Changing an antibody Fv against a DUF4911 domain-containing protein

The surface covered by this antibody Fv spanned a helix, neighbouring strands and a loop near the C terminus of its target, a DUF4911 domain-containing protein from Bacteroidota. The heavy chain (HC) lay over hydrophobic side chains where helix and strands meet, with acidic residues on either side. The light chain (LC) covered an arginine and a histidine at one end of the helix, along with part of the loop.

Target sequence: MKDKPHFYWKAYCNKERHVAIHQIESIVNQYGFITDFHMFSDMELNLKIEIAENKITRLYEALNEYMETGKYTDNGTQSTTERLIMLNITFTGSTGNLKIEIPDVPG

Starting Fv: VH: EVQLVESGGGLVQPGGSLRLSCAASGYTLSLVNFHWVRQAPGKGLEWVGYNNQRTGNTNYNEKFKGRFTISSDKSKNTAYLQMNSLRAEDTAVYYCSRTTLSLPLAYWGQGTLVTVSS VL: DIQMTQSPSSLSASVGDRVTITCRASQAIDKDLAWYQQKPGKAPKLLIYSASSLQTGVPSRFSGSGSGTDFTLTISSLQPEDFATYYCQEYLTYPLTFGQGTKVEIK

Co-folded model of the target and the binder:
């Protein structure tokens, strides 16, 4: 793990996991890019997102339009400094009947 | 258009070493990991491991751990497979491939042949 | 590790035939299953991801189904260019594992 996230966001998605992941990827790629991801079960996904600071509010708005995304306070900056977001997503539309063995730590 | 080009294959004696390269071009923001997959002549596909070029994270098929090392150079958009202590059974075509969050191994190079023979 | 078992190992078929290939995972993998086509001397080509989603540019005669442990690739009307070897592959956990392949040959 190279850098600690500057933001931690929590989201809940009521859509089928495989469809939702495709759409979330599309949304994120409009504003930033995914540098890492981990699926802990059929109900929980973490994404690491690199994004210019001045695009974070737009990303938040687009994600929140698609799925309930926790509160975010716009700091009003015009900075292009790269920021790291950890996005945790719970899929409420999943069956919950799959146990995924936790993968080895990447590295 | 995403393109992957492997290089560095060839004939090597048992116990030898070889370094394969996978140069990527036509980049998209969704491409997260470089994977290496090999295929022995007349056999099926076997996953070797991956490297995340942004984080440096790796994961290996345990069969190869200790002998093979996967790395990348972010500035060159290139992944590497260092193979040491090669054996005849390592003879195979080695492919690099890339995934996105939503797609498994969607992008493949042409492969590079490694022949381990005395 | 997850073991992927394909059936049959090979089959002979004529142009126009309906072809069915099955794949069984040794433990549940939800819909995290892909199908690949490989022709001699070529790299594998992704056909199906998420068990049933068609990759861009893949003809609609290809379809996939299944969830959990049992999966099927179907070619509804075999064409001359479909004579190839087909692989299933799970991508739920590491190590990623492939089925042993199914060779589809001209009858």
């Amino acid at each position: 793990m190279k850098d600690k996230p500057h933001f931690y966001w929590k989201a809940y998605c009521n859509k089928e996991r495989h469809v939702a992941i495709h759409q979330i990827e599309s949304i994120v790629n409009q504003y930033g890019f995914i540098t890492d991801f981990h699926m802990f079960s059929d109900m929980e996904l973490n994404l690491k997102i690199e994004i210019a600071e001045n695009k974070i509010t737009r990303l938040y708005e687009a994600l929140n339009e698609y799925m309930e995304t926790g509160k975010y306070t716009d700091n009003g900056t015009q900075s292009t400094t790269e920021r790291l977001i950890m996005l945790n997503i719970t899929f409420t539309g999943s069956t919950g009947n799959l146990k995924i063995e936790i993968p080895d730590v990447p590295g | 258009e995403v393109q992957l080009v492997e290089s560095g294959g060839g004939l090597v004696q048992p116990g030898g070493s070889l370094r394969l390269s996978c140069a990527a071009s036509g980049y998209t923001l969704s491409l997260v990991n470089f994977h290496w997959v090999r295929q022995a002549p007349g056999k099926g596909l076997e996953w070797v491991g991956y490297n995340n070029q942004r984080t440096g994270n790796t994961n290996y098929n345990e069969k190869f751990k200790g002998r093979f090392t996967i790395s990348s150079d972010k500035s060159k958009n290139t992944a590497y497979l260092q193979m040491n202590s090669l054996r005849a059974e390592d003879t195979a075509v080695y492919y690099c491939s890339r995934t996105t969050l939503s797609l498994p191994l969607a992008y493949w190079g042409q492969g590079t042949l490694v022949t381990v023979s005395s | 590790d997850i073991q992927m078992t394909q059936s049959p190992s090979s089959l002979s078929a004529s142009v126009g035939d309906r072809v069915t290939i099955t794949c069984r995972a040794s433990q549940a993998i939800d819909k995290d299953l892909a199908w690949y086509q490989q022709k001699p001397g070529k790299a594998p080509k992704l056909l199906i991801y998420s068990a049933s989603s068609l990759q861009t540019g893949v003809p609609s005669r290809f379809s996939g189904s299944g969830s959990g442990t049992d999966f099927t690739l179907t070619i509804s009307s075999l064409q001359p260019e479909d004579f190839a070897t087909y692989y299933c592959q799970e991508y739920l956990t590491y190590p990623l594992t492939f089925g042993q392949g199914t060779k589809v040959e001209i009858k």

All structures and all gains or losses in binding came from computation, not experiment. Residues are numbered sequentially along each chain, not by an antibody scheme. Each round changed the template, meaning the best design up to that point, and was compared with it.

Round 1 made HC Ser102Thr + LC Tyr94Ala. The serine, in CDR-H3, lay against target His22 and hydrogen-bonded to target Glu25 through both side chain and backbone. The tyrosine, in CDR-L3, had no lasting contact with the target. The modelled interface improved greatly, and both changes entered the template. The threonine kept the histidine contact and the side-chain bond, though not the backbone bond, while the alanine stayed clear of the target. Elsewhere, HC Thr55 gained a hydrogen bond to target Asp36, and LC Asp30 came near the like charge of target Glu16. A branched threonine may have steadied its loop, or removing the tyrosine may have let the Fv settle, but their effects could not be separated.

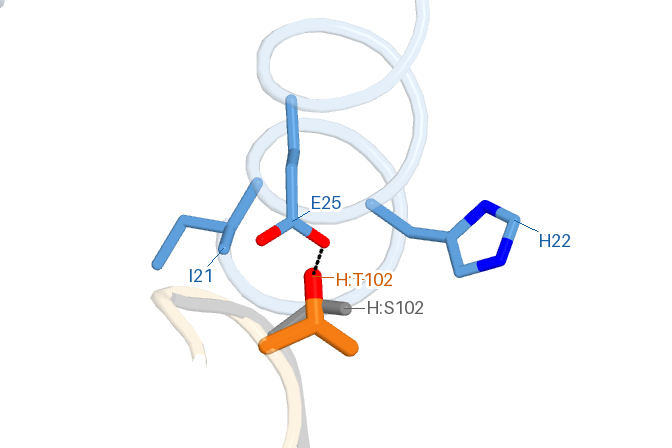
HC Ser102Thr is shown with the old side chain in gray, the new one in orange, and target Ile21, His22 and Glu25 in blue. Dashes in these pictures mark polar contacts in a single prediction; the text goes by what most predictions agree on, which may be fewer bonds.

Round 2 tried HC Val32Leu + HC Asn57Glu. The CDR-H1 valine rested on target Phe37, and the CDR-H2 asparagine hydrogen-bonded to target Asp36. Predicted affinity was lower, so the template stood. The leucine also reached target Ile34 and Thr35, but the glutamate put negative charge near target Asp36 and Asp104. The bonds from HC positions 55 and 57 to target Asp36 disappeared, and HC Leu101 left target Leu45. Charge repulsion was a plausible cause, although the larger leucine may have contributed.

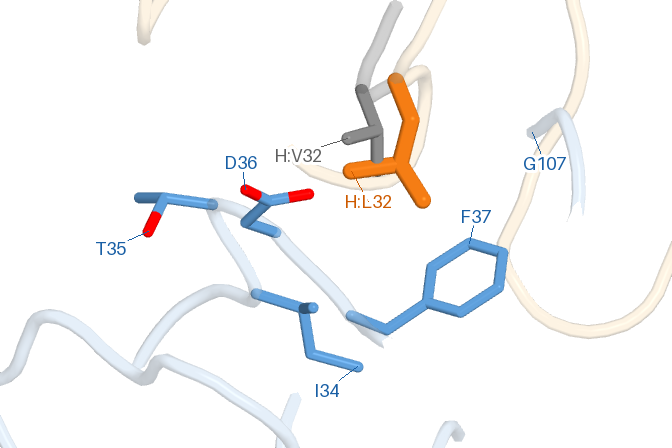
HC Val32Leu is shown beside target Ile34, Thr35, Asp36 and Phe37.

Round 3 made HC Leu29Arg in CDR-H1, where the leucine lay against target Phe33. Predicted affinity was higher, and the arginine was carried forward. It leaned on the same ring while the Fv shifted on the target. Arginine can lay its long stem on an aromatic ring and leave its charge in water, but the contacts alone did not explain the gain.

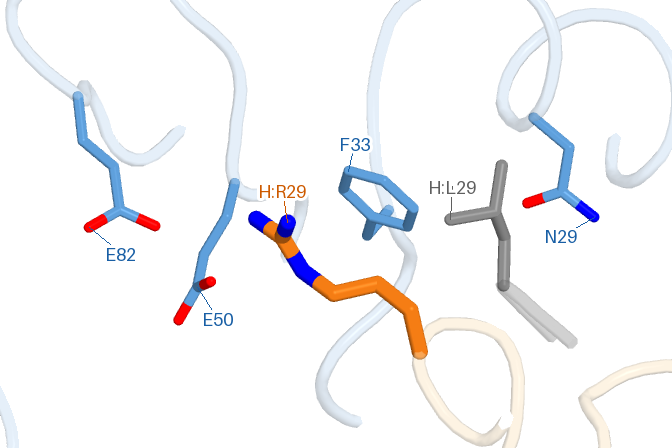
HC Leu29Arg is shown with target Asn29, Phe33, Glu50 and Glu82.

Round 4 tested HC Leu101Ile. This CDR-H3 leucine sat among target Ile21, Glu25, Ile34, Phe37, Leu45 and Leu47, with its backbone hydrogen-bonded to the glutamate. The modelled interface deteriorated sharply, and the leucine stayed. Isoleucine lost target Ile34 and the backbone bond, and HC Asn52 stopped packing against target Asp36. The two side chains are the same size, but isoleucine branches nearer the backbone, so this pocket probably depended on shape as well as hydrophobicity.

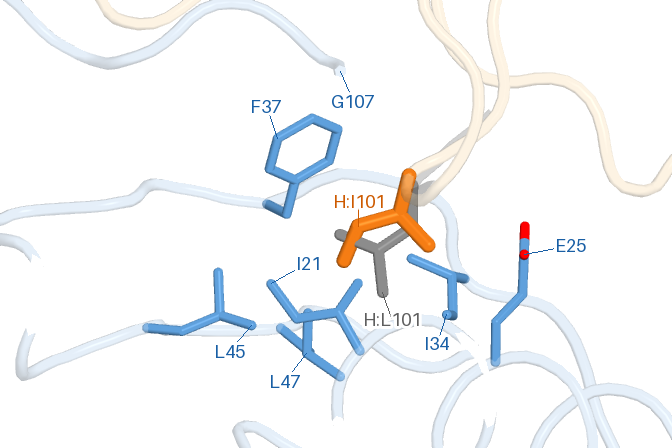
HC Leu101Ile is shown among target Ile21, Glu25, Ile34, Phe37, Leu45 and Leu47.

Round 5 combined HC Asn33Gly + HC Asn57Gln. The first asparagine, in CDR-H1, only grazed target Asp36 and Phe37, while the second hydrogen-bonded to that aspartate. The pair gave much lower predicted affinity and was dropped. The Fv moved, the glycine held no contact, and the glutamine merely brushed target Asp104. HC positions 52, 55 and 57 all lost hydrogen bonds to target Asp36. A longer amide, a more flexible backbone at the glycine, or both may have disrupted this polar cluster.

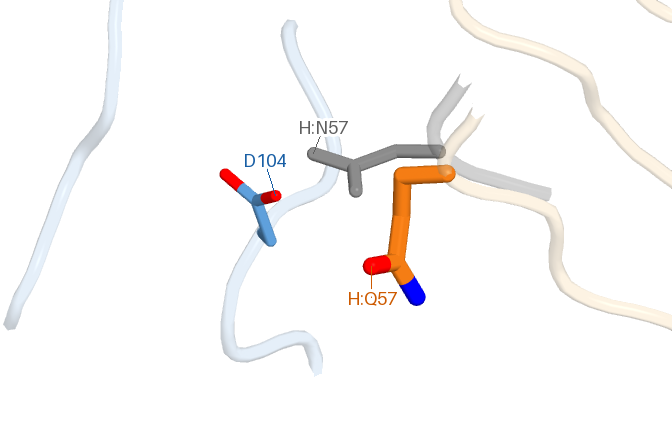
HC Asn57Gln is shown near target Asp104, with the old binder laid onto the new pose.

Round 6 made HC Leu101Ile + HC Thr102Asp. The leucine filled the hydrophobic pocket, and the threonine touched target His22 and bonded to target Glu25. Predicted affinity was far lower, and neither change was kept. The Fv could not be placed reliably, so its new contacts were unknown. The isoleucine had already been costly alone, and an aspartate beside target Glu25 may have added repulsion.

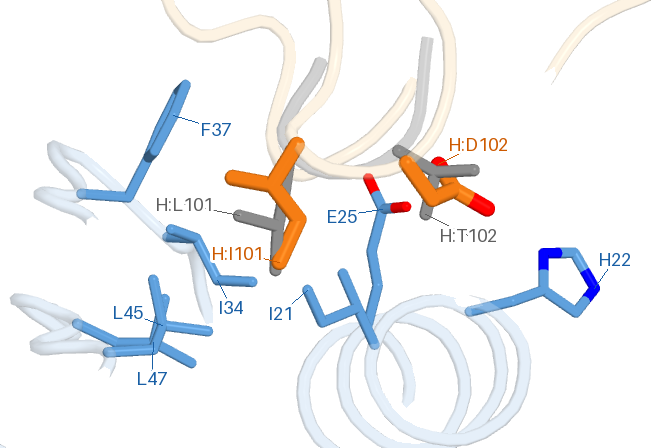
HC Leu101Ile + HC Thr102Asp is shown with target Ile21, His22, Glu25, Ile34, Phe37, Leu45 and Leu47.

Round 7 tried LC Thr93Ile in CDR-L3, where the threonine hydrogen-bonded to the backbone of target Glu101. Predicted affinity was about the same, and the template kept its threonine. The isoleucine made no persistent contact, suggesting that this bond to the target's loop had been worth little.

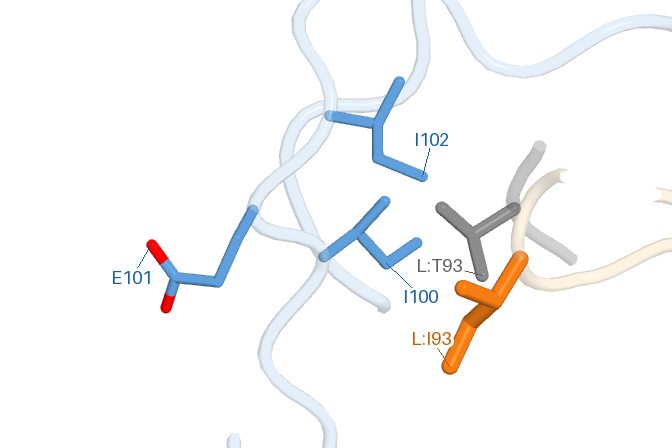
LC Thr93Ile is shown beside target Ile100, Glu101 and Ile102.

Round 8 paired HC Arg29Ile + HC Thr102Ala. The arginine lay on target Phe33, and the threonine met target His22 and Glu25. The modelled interface deteriorated greatly, leaving the template as it was. In a shifted pose, the isoleucine lost touch with the target. The alanine packed against both of the threonine's partners but could bond to the glutamate only through its backbone. HC Ser30 gained hydrogen bonds to target Asn29 and Ile34, while HC Thr55 lost its bond to target Asp36. Losing the threonine hydroxyl, the ring contact or both probably outweighed the gains.

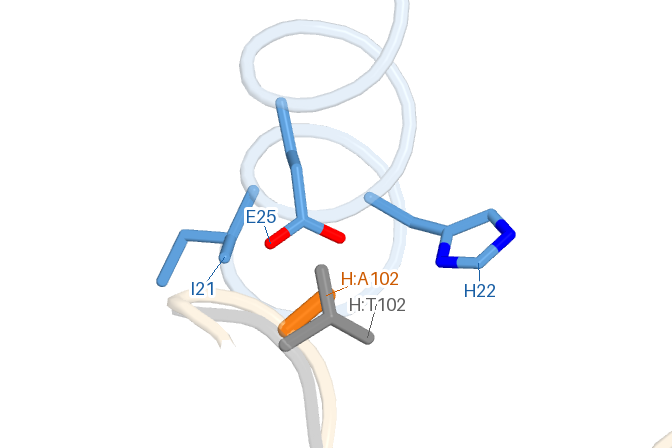
HC Thr102Ala is shown with target Ile21, His22 and Glu25.

Round 9 made LC Asp32Tyr. This CDR-L1 aspartate formed a salt bridge with target Arg17, and both touched and hydrogen-bonded to target His18. Predicted affinity came out much lower, so the aspartate remained. The tyrosine hydrogen-bonded to the arginine and rested on target His18 and Pro103. As the Fv shifted, HC Tyr50 reached target Val105 and Pro106, but HC Asn52 and HC Thr55 lost interactions with target Asp36, and HC Leu101 lost target Leu45. The added packing apparently could not repay a lost charge pair and a displaced heavy chain.

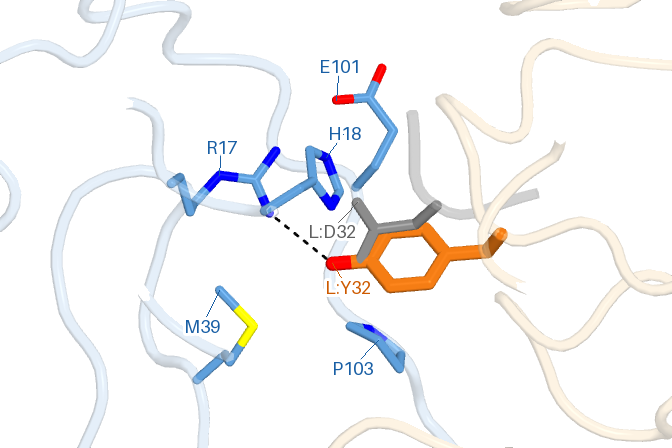
LC Asp32Tyr is shown with target Arg17, His18, Met39, Glu101 and Pro103.

Round 10 tested LC Lys31Arg, at a CDR-L1 lysine that lay against target His18. The modelled interface held level, and the change was not adopted. The arginine kept that contact and added a salt bridge to target Glu16. Charge pairs open to water often yield little, which may have been the case here.

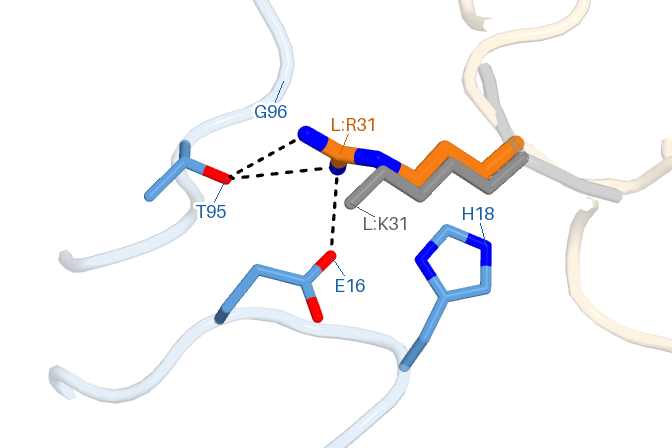
LC Lys31Arg is shown near target Glu16, His18, Thr95 and Gly96.

Round 11 made HC Thr99Asn, at a CDR-H3 position with no stable target contact. The modelled interface improved, and the asparagine joined the template. It made only glancing contact with target Phe37, too little to explain the result, though an effect on the shape of CDR-H3 was possible.

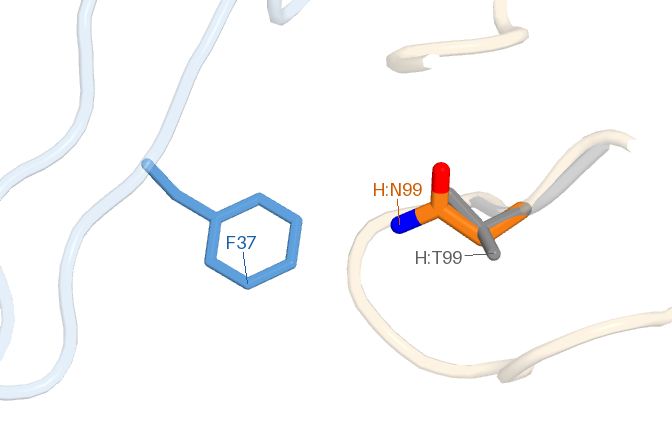
HC Thr99Asn is shown beside target Phe37.

Round 12 tried HC Arg29Pro + HC Arg54Ser. The first arginine rested on target Phe33, and the second, in CDR-H2, touched target Thr35 and formed a salt bridge with target Glu50. Predicted affinity hardly moved, and both arginines stayed. The proline lay against target Asn29, and the serine kept the threonine contact without the salt bridge. New hydrogen bonds from HC Ser30 to target Asn29 and the backbone of target Ile34 may have offset the losses.

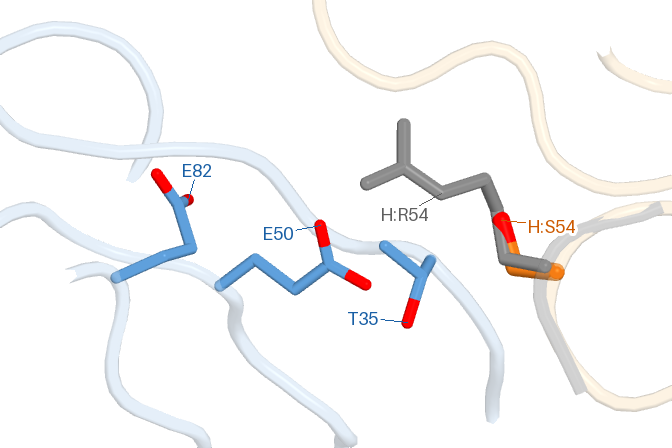
HC Arg54Ser is shown with target Thr35, Glu50 and Glu82.

Round 13 combined HC Asn99Phe + LC Leu92Phe. The asparagine grazed target Phe37, and the CDR-L3 leucine packed against target Ile100. With predicted affinity far lower, the pair was discarded. No dependable pose emerged, so contacts offered no explanation. Either ring may have been too bulky for its position.

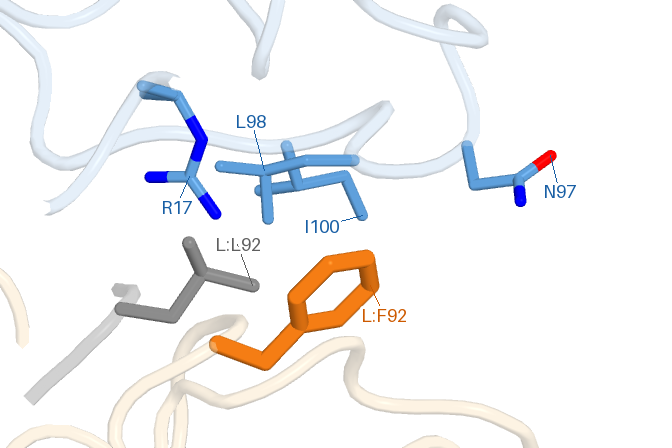
LC Leu92Phe is shown with target Arg17, Asn97, Leu98 and Ile100.

Round 14 made HC Asn52Gln + LC Ile29Leu. The CDR-H2 asparagine hydrogen-bonded to the backbone of target Thr35 and lay against target Asp36, while the CDR-L1 isoleucine brushed target Leu98. The modelled interface deteriorated severely, and the template was retained. The leucine kept the same faint contact, but the glutamine bonded to the aspartate instead of the backbone, and the Fv moved. HC Thr55 and HC Asn57 lost their bonds to target Asp36, although HC Arg29, Ser30 and Thr102 gained bonds elsewhere. Glutamine's extra length probably upset the cluster, though the LC change was not tested alone.

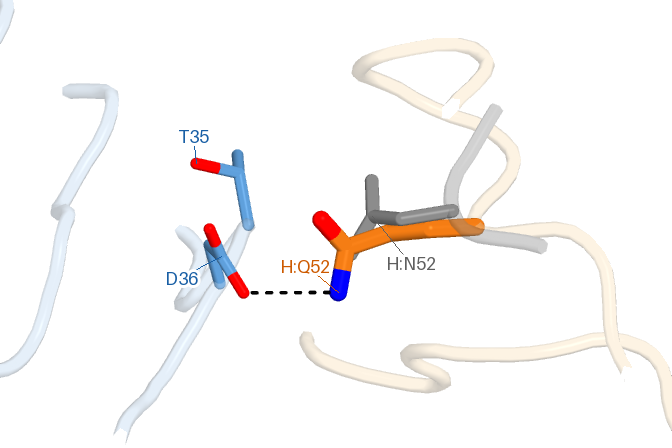
HC Asn52Gln is shown beside target Thr35 and Asp36.

Round 15 tested HC Val32Ile + HC Asn52Ser. The valine touched target Phe37, and the asparagine engaged target Thr35 and Asp36. Predicted affinity was lower, and neither change was carried forward. The isoleucine added target Ile34, and the serine kept the backbone bond but left the aspartate. HC Thr55 also lost target Asp36, and HC Leu101 lost target Leu45, while HC Arg29 and Arg54 gained contacts. As in round 2, a larger residue at HC position 32 may have nudged the leucine in its pocket, but a weakened polar cluster was also a plausible cause.

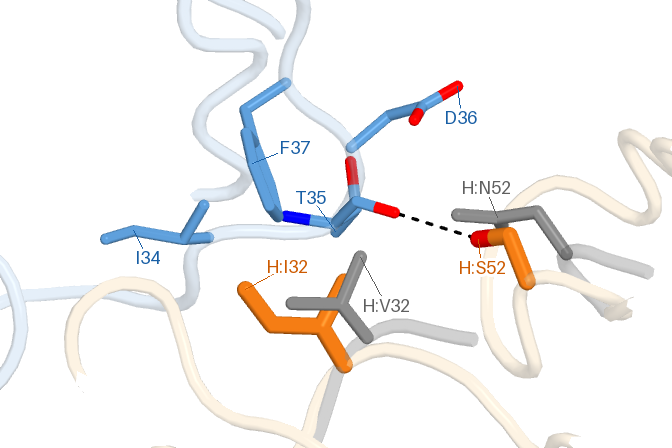
HC Val32Ile + HC Asn52Ser is shown with target Ile34, Thr35, Asp36 and Phe37.

Round 16 made LC Thr93Ala, at a threonine that in this template only skimmed target Ile100. Predicted affinity was essentially unchanged, and the threonine stayed. The alanine touched the same residue just as lightly, again suggesting that this position contributed little.

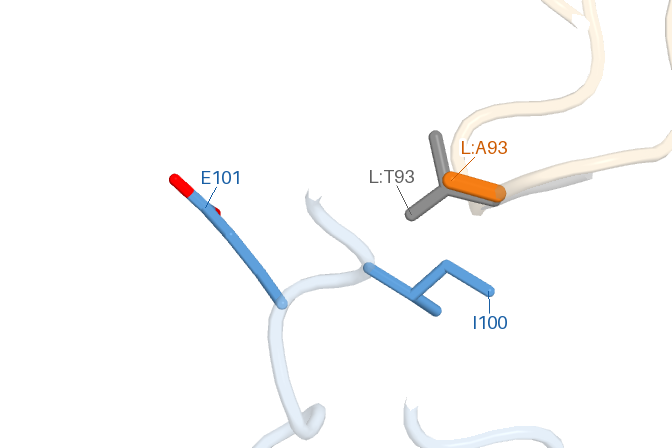
LC Thr93Ala is shown beside target Ile100 and Glu101.

The best design was the template from round 11, carrying HC Leu29Arg + HC Thr99Asn + HC Ser102Thr + LC Tyr94Ala. Its predicted affinity was far higher than that of the starting Fv, and its interface was modelled with confidence.

Final Fv: VH: EVQLVESGGGLVQPGGSLRLSCAASGYTRSLVNFHWVRQAPGKGLEWVGYNNQRTGNTNYNEKFKGRFTISSDKSKNTAYLQMNSLRAEDTAVYYCSRNTLTLPLAYWGQGTLVTVSS VL: DIQMTQSPSSLSASVGDRVTITCRASQAIDKDLAWYQQKPGKAPKLLIYSASSLQTGVPSRFSGSGSGTDFTLTISSLQPEDFATYYCQEYLTAPLTFGQGTKVEIK

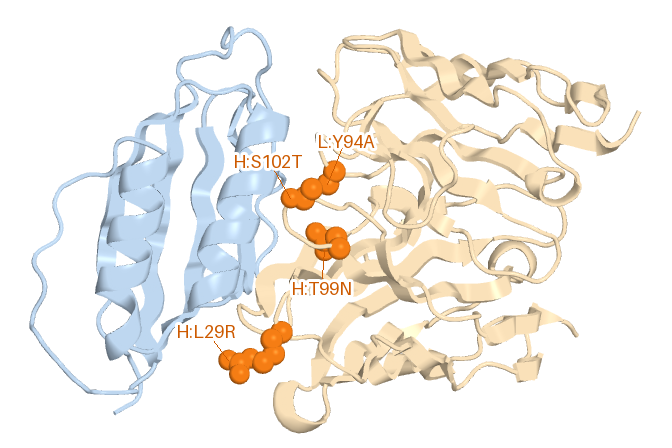
The whole final complex is shown with the target in pale blue, the binder in pale orange, and side chains that differ from the start as orange spheres.

The predictions favored a binder that held three parts of this target together. Between helix and strands, they favored leucine at HC 101, flanked by threonines at HC 100 and 102 offering hydroxyls to target Glu25. Around target Thr35 and Asp36, they favored the short, neutral, polar side chains of HC Asn52, Thr55 and Asn57, and every variant seen to lose the HC Thr55 bond fared worse. At target Arg17 and His18, they favored a negative charge at LC 32, with LC Asp30 also paired to the arginine. HC Val32 and LC Leu92 supplied packing around these sites. Arginine at HC 29 and asparagine at HC 99 each raised predicted affinity, while LC 31 and LC 93 tolerated the changes tried.

The predictions argued against isoleucine at HC 101 and tyrosine at LC 32. Paired changes also cautioned, less firmly, against acids facing target Glu25 or Asp36, longer amides in CDR-H2, loss of the HC 102 hydroxyl, and extra bulk at HC 32, HC 99 or LC 92. New contacts at the rim did not make up for disturbing the three central sites.